# Substitutions in a minibinder against Photorhabdus enterobactin synthase component D

The target was enterobactin synthase component D from Photorhabdus, with this sequence: MEQTVIHTNQASLPEYDNGFITQIEYGTVVKHPQVHFWHARFDLSYYHDELFEQLNLPFPATLTKAVKKRRAEYLAARYCARQLLAQLGQPAFNLISGHDRAPIWPQNICGSVSHSSHCAIVLAAPQTHNRLIGVDIEAIVDRQNIDEITKMIVNDKEIQLLKHCHLPLEQAFTLAFSVKESLYKALYPQVKRFFGFEAAEIIALSLENNEITLALRETLTPHYPAGTLFRGQFIIYPQEILTLIIQ

The starting design was a 64-residue minibinder: MLSSEEKLKLVQLSVRRVLNLDGLSKDDFKLVKEDDNYLTIFVDGVKIKAIFKEGNKVEVIEIE

The binder's first helix lay along a hydrophobic patch formed by target Met152, Ile153, Phe177, Phe194 and Phe197, beside an acidic cluster of Asp136, Glu138 and Glu181. The loop after that helix ran past target Arg101, His115 and Arg70. All structures and binding effects described here were computed, not measured. Each variant was built on, and compared with, the best design so far, called the template.

## 1. L10W

Binder Leu10, in the first helix, rested against target Met152. L10W had no appreciable effect on predicted binding, and the template kept its leucine. The tryptophan lay against the same methionine and found no further partner, which suggests that the extra hydrophobic surface had little to cover.

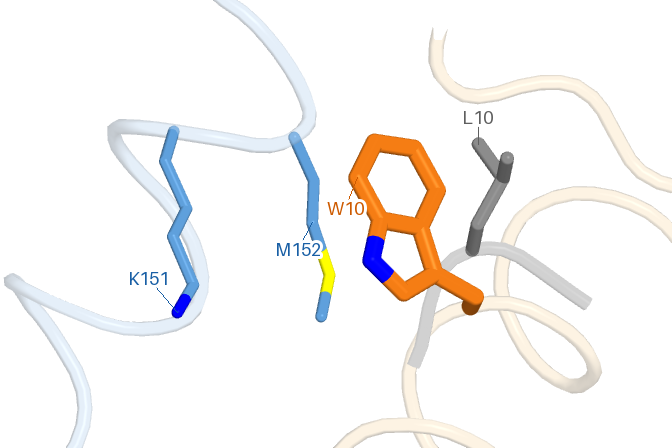
L10W beside target Lys151 and Met152, with the old side chain in gray, the new one in orange and target residues in blue. Here and below, any dashes link polar atoms that lie close in one sampled model; a bond that most other predictions lack is treated as absent in the text.

## 2. K9A

Binder Lys9, in the same helix, formed a salt bridge with target Glu148 and leaned on Met152. With K9A, the binder was predicted to bind more tightly, and this variant became the template.

The alanine only grazed target Ile149, but binder Leu13 now packed against that residue, while binder Glu6 lost its salt bridge to target Lys151. Removing a long side chain may have let the helix settle onto the hydrophobic patch. Exposed salt bridges often contribute little, since water solvates the separated charges well.

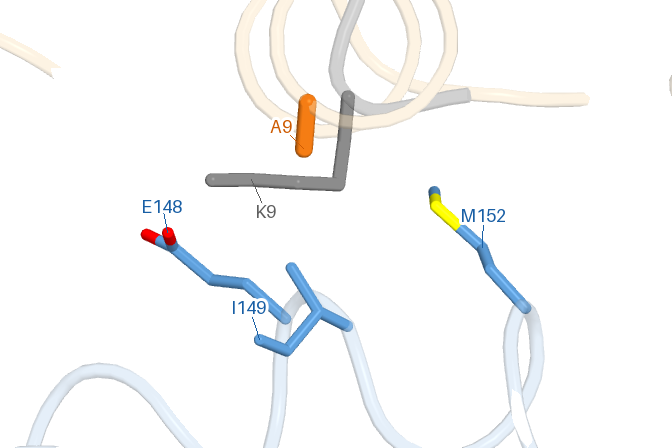
K9A with target Glu148, Ile149 and Met152.

## 3. R16V

Binder Arg16 reached from the first helix to form salt bridges with target Asp136, Glu138 and Glu181, and it also packed against Phe177. The computed verdict on R16V was detrimental, so the arginine stayed.

Valine made only glancing contact with Glu181, and binder Asp22 lost its packing against target His115. A short, neutral side chain probably left the clustered carboxylates without a countercharge.

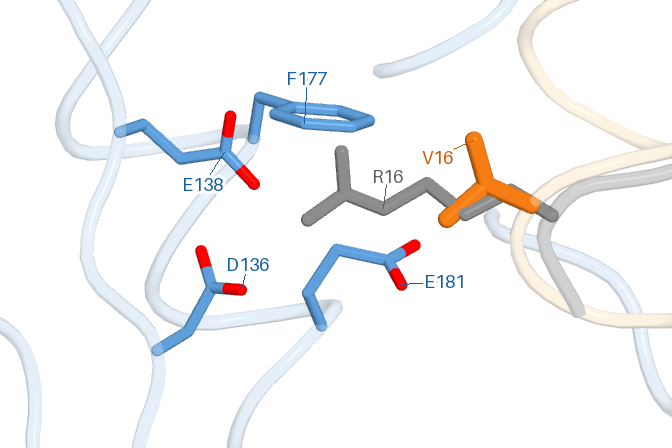
R16V with target Asp136, Glu138, Phe177 and Glu181.

## 4. V46I

Binder Val46, on the third strand, just brushed target Arg101. Predicted affinity went up with V46I, and the substitution was carried forward.

The isoleucine's contact with Arg101 was equally marginal, so the contacts did not explain the gain. Both residues are β-branched and suit a strand, and the extra carbon might have improved local packing.

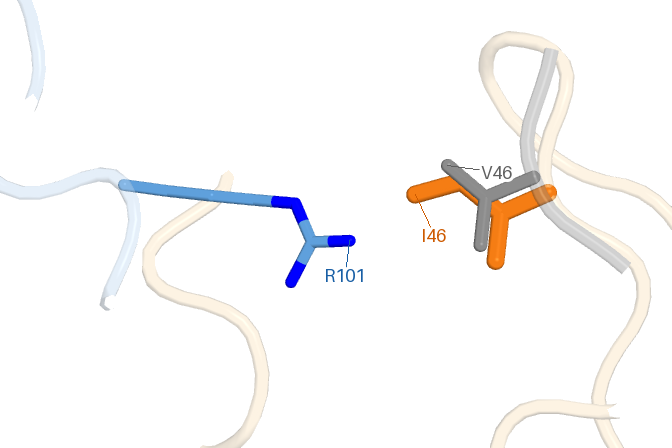
V46I next to target Arg101.

## 5. K26H

In the template, Lys26 of the binder's loop hydrogen-bonded to target Asn145 and formed a salt bridge with Glu148. The K26H variant performed worse than the template in the prediction and was dropped.

Histidine held no lasting contact with the target. Binder Ala9 also lost a contact it had by then made with target Met152, and binder Glu62 lost its salt bridge to Arg101. Shorter than lysine and mostly neutral, histidine probably lacked the reach and charge to replace it.

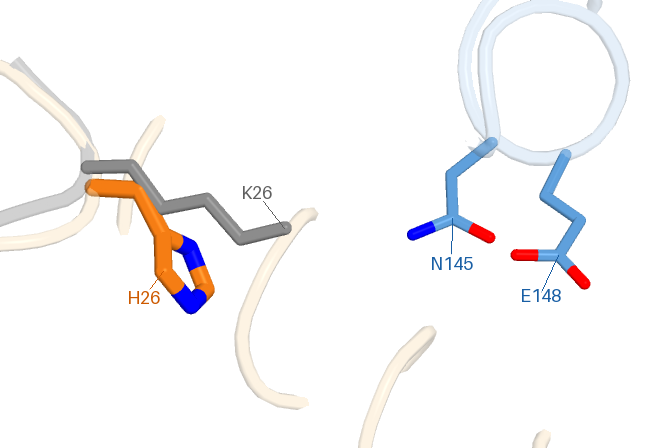
K26H with target Asn145 and Glu148.

## 6. R16S and D22Q

This variant changed binder Arg16, the partner of the acidic cluster, and binder Asp22 in the loop. Asp22 hydrogen-bonded to target Arg70, Ser114 and His115 and formed a salt bridge with Lys185, though it sat near the like-charged Asp136. With both substitutions, the binder was expected to bind far more loosely, and neither was kept.

Serine scarcely reached Glu181. Glutamine kept the bonds to Arg70 and Ser114, added one to the Val113 backbone, and met Lys185 with a hydrogen bond instead of a salt bridge. Losing the arginine was a plausible cause, given R16V, but the share due to D22Q could not be separated.

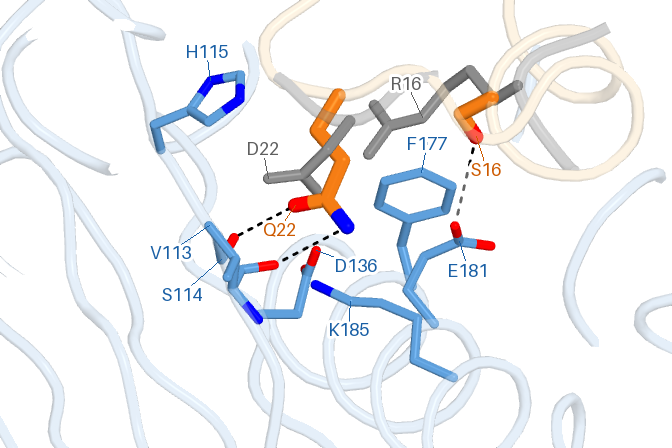
R16S and D22Q with target Val113, Ser114, His115, Asp136, Phe177, Glu181 and Lys185.

## 7. G45Q

Binder Gly45, in the loop before the third strand, made only faint contact with target Lys65. G45Q was strongly unfavorable for predicted binding, and the glycine was retained.

Glutamine packed against Lys65, and small contacts appeared along the first helix. However, the binder lost its Leu13 contact with target Ile149, its Asn20 hydrogen bond to Tyr188 and its Glu62 salt bridge to Arg101. Glycine permits backbone angles that other residues resist, so the substitution may have strained the turn and disturbed the wider fit.

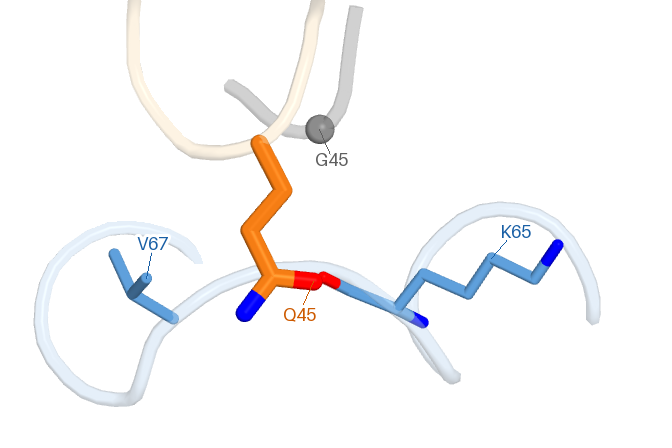
G45Q near target Lys65 and Val67.

## 8. D44E

The neighboring binder residue, Asp44, lay against target Arg70 and formed a salt bridge with it. With D44E, the modelled binder appeared to hold the target less tightly, so the template was unchanged.

Glutamate still touched Arg70, but the salt bridge was gone, as were the contacts of binder Asp22 packing on target His115 and binder Lys26 pairing with Glu148. The charge was the same, so the extra methylene probably put the carboxylate out of position.

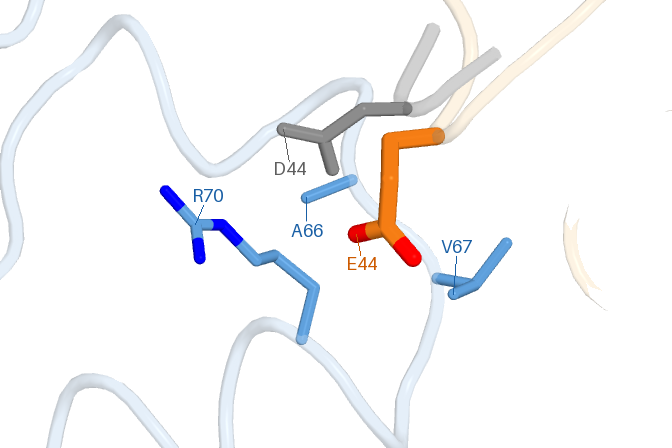
D44E with target Ala66, Val67 and Arg70.

## 9. R17W

Binder Arg17, in the first helix, hydrogen-bonded to the target backbone at Lys180, Phe195 and Gly196 and formed a salt bridge with Glu181. It also packed among Tyr184, Phe194 and Phe197. R17W was judged highly detrimental in the calculation and was discarded.

Tryptophan packed extensively in this pocket and hydrogen-bonded to Glu181, but the salt bridge and the bonds to the target backbone disappeared. Filling the space was evidently not enough. The pocket seemed to need the charge and spread of hydrogen-bond donors that a guanidinium group supplies.

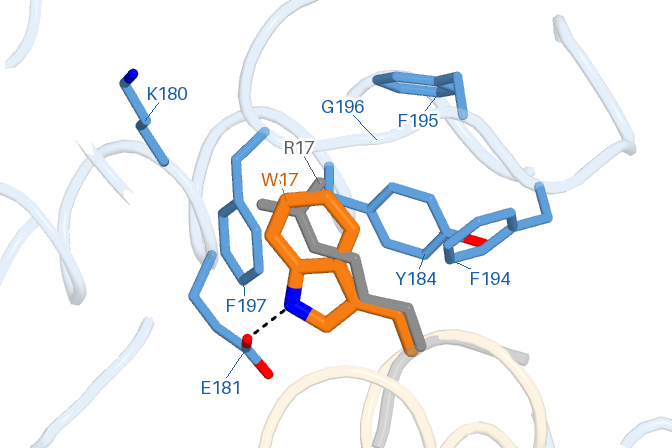
R17W among target Lys180, Glu181, Tyr184, Phe194, Phe195, Gly196 and Phe197.

## 10. R17D

The next substitution put aspartate in place of the same binder arginine, the one paired with target Glu181 and the nearby backbone. Predicted affinity fell sharply with R17D, and Arg17 stayed.

The variant could not be placed reliably on the target, so no new contacts could be assigned. A short, negative side chain would presumably be repelled by Glu181 and would have no hydrogen bonds to donate to backbone carbonyls.

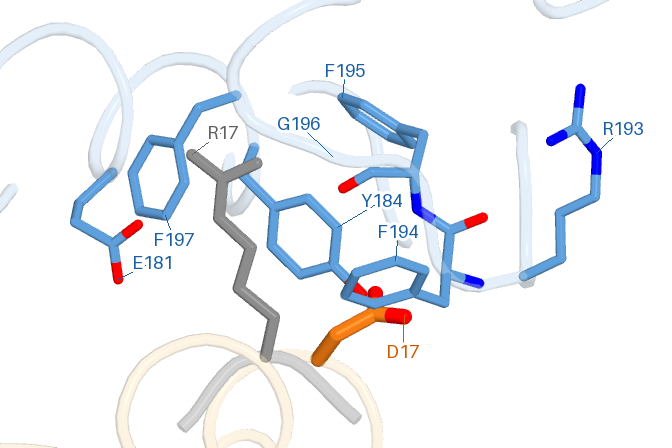
R17D, laid onto the template's pose, with target Glu181, Tyr184, Arg193, Phe194, Phe195, Gly196 and Phe197.

## 11. R16A

Here alanine alone replaced binder Arg16, which bridged to target Asp136, Glu138 and Glu181 and lay against Phe177. The R16A variant was predicted to perform far worse than the template and was set aside.

Alanine made no persistent target contact, and the binder shifted. Its Arg17 lost a backbone hydrogen bond to target Tyr184, and its Asn20 lost one to Asp100, though a few packing contacts formed elsewhere. Alanine favors helices, so the likely problem was the missing arginine, which seemed to help fix the pose as well as balance the charge.

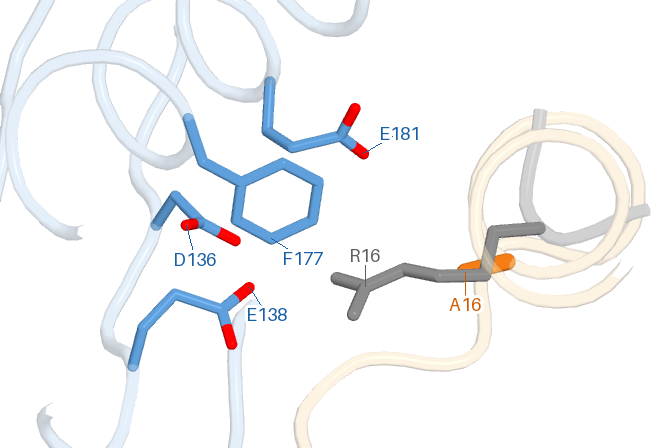
R16A with target Asp136, Glu138, Phe177 and Glu181.

## 12. E6D and G23T

Binder Glu6, early in the first helix, packed against target Met152, while binder Gly23 in the loop skimmed Lys69, Arg70, Glu73 and His115. Once E6D and G23T were introduced, computed binding was much looser, and both were rejected.

Asp6 left Met152 and barely reached Glu148. Thr23 hydrogen-bonded to Arg70 and Glu73 and packed against His115, but binder Asp22 lost its bonds to Arg70 and Ser114. Threonine may have distorted the loop, or the shorter aspartate may have suited the helix poorly; neither was tested alone.

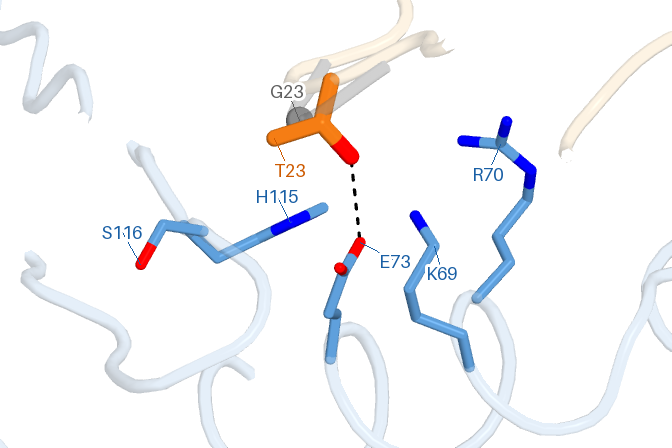
G23T with target Lys69, Arg70, Glu73, His115 and Ser116.

## 13. L19I and D44Y

Binder Leu19, at the end of the first helix, lightly touched target Asp100 and Arg101, and binder Asp44 formed its salt bridge with Arg70. Together, L19I and D44Y were very unfavorable in the prediction, and the template stood.

Ile19 stayed as peripheral as the leucine. Tyr44 packed against Val67 and Arg70 without a salt bridge, and binder Asn20 and Asp22 lost hydrogen bonds to target Tyr188 and Arg70, respectively. The missing salt bridge echoed D44E, although the β-branched isoleucine in the helix could also have contributed.

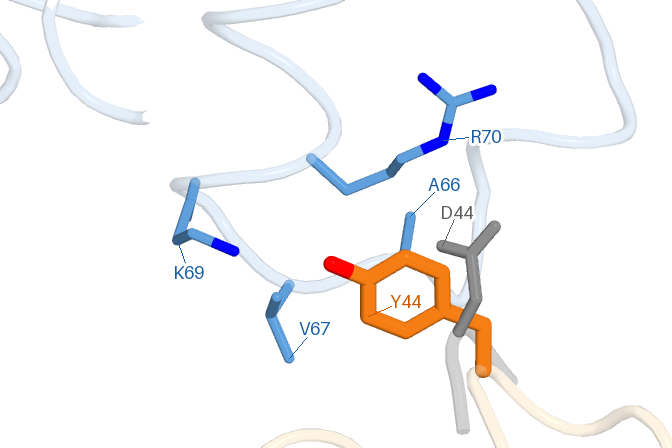
D44Y with target Ala66, Val67, Lys69 and Arg70.

## 14. E5K and S14T

In the first helix, binder Glu5 sat close to the like-charged target Glu148, and binder Ser14 made slight contact with Phe194. With E5K and S14T, the binder was predicted to bind more tightly, and the pair entered the template.

Lys5 packed against Glu148 without forming a salt bridge, and Thr14 packed against Phe194. Binder Glu6 regained its salt bridge to target Lys151, and binder Arg17 gained packing against Glu181. Relief of charge repulsion and a methyl group against an aromatic ring were both plausible benefits, but neither substitution could be credited alone.

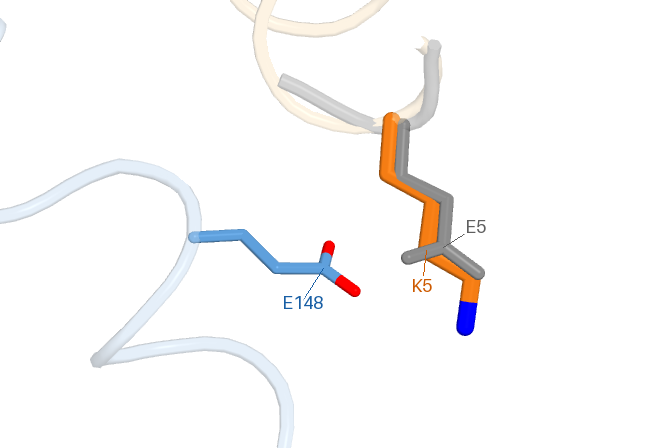
E5K beside target Glu148.

## 15. R17H

In the new template, binder Arg17 still bonded to the target backbone at Lys180 and Phe195 and paired with Glu181 inside the aromatic pocket. The computed verdict on R17H was severely detrimental, and it was not adopted.

Histidine hydrogen-bonded to Glu181 and stayed against Tyr184, Phe194 and Phe197, but lost the salt bridge and the backbone hydrogen bonds. As with tryptophan, a ring and a bond to Glu181 apparently could not replace arginine's charge and reach.

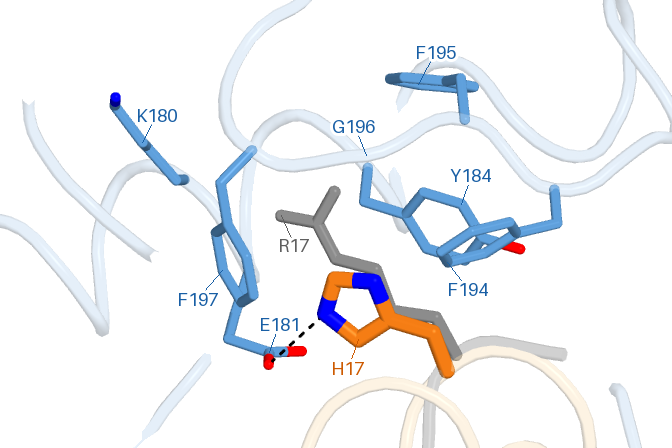
R17H among target Lys180, Glu181, Tyr184, Phe194, Phe195, Gly196 and Phe197.

## 16. L13I

Binder Leu13 sat at the center of the hydrophobic patch, against target Ile149, Met152, Ile153, Phe177 and Phe197. Predicted affinity stayed about level with L13I, so the leucine remained.

Isoleucine kept these contacts except for Ile149, which binder Ala9 picked up. Elsewhere, binder Lys26 lost its salt bridge to target Glu148, while binder Lys57 gained one to Glu198. The patch seemed to accept either isomer.

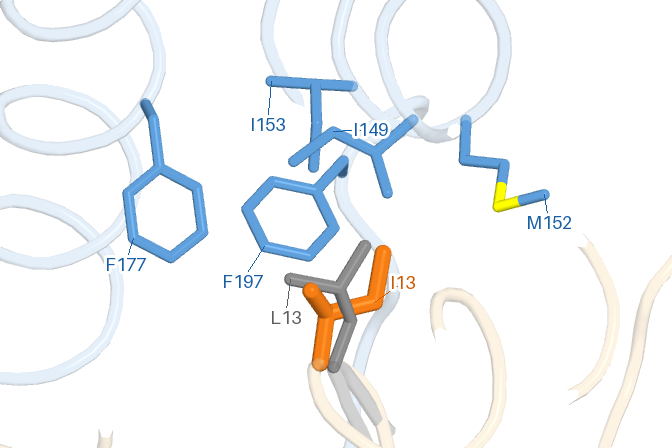
L13I with target Ile149, Met152, Ile153, Phe177 and Phe197.

## The final design

The best design overall carried E5K, K9A, S14T and V46I: MLSSKEKLALVQLTVRRVLNLDGLSKDDFKLVKEDDNYLTIFVDGIKIKAIFKEGNKVEVIEIE

It was predicted to bind far better than the starting design, and its interface was modelled with confidence.

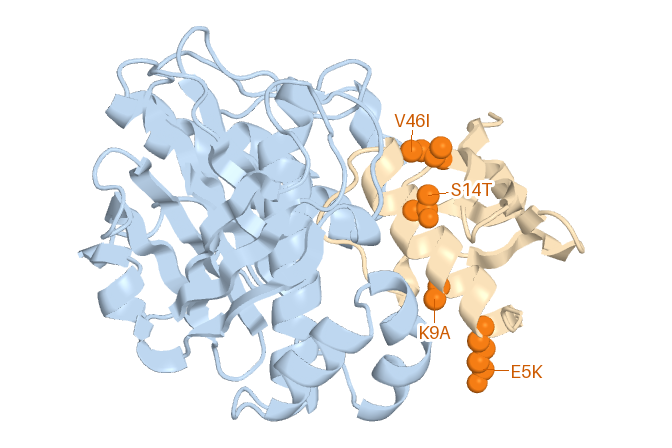
The final complex, with the target in pale blue, the binder in pale orange and the side chains that differ from the start as orange spheres.

## What this target wants from a binder

The predictions favored a helix anchored by arginines at binder positions 16 and 17, the first facing target Asp136, Glu138 and Glu181, the second bonding to Glu181 and the backbone within the aromatic pocket. Every replacement tried at either position lowered predicted binding. Position 13 suited leucine or isoleucine on the hydrophobic patch, while tryptophan at 10 added nothing. Alanine was preferred to lysine at 9, lysine at 5 and threonine at 14 were favored as a pair, and isoleucine was preferred at 46 for reasons that remained unclear.

In the binder's loops, the predictions favored Lys26 near target Asn145 and Glu148, Asp44 against Arg70, and glycine at 45. Asp22 and Gly23 also looked worth keeping, though they were changed only alongside other residues. The changes to avoid were those that traded well-placed charges and hydrogen bonds for bulk, lengthened the acid at 44, or added a side chain at 45.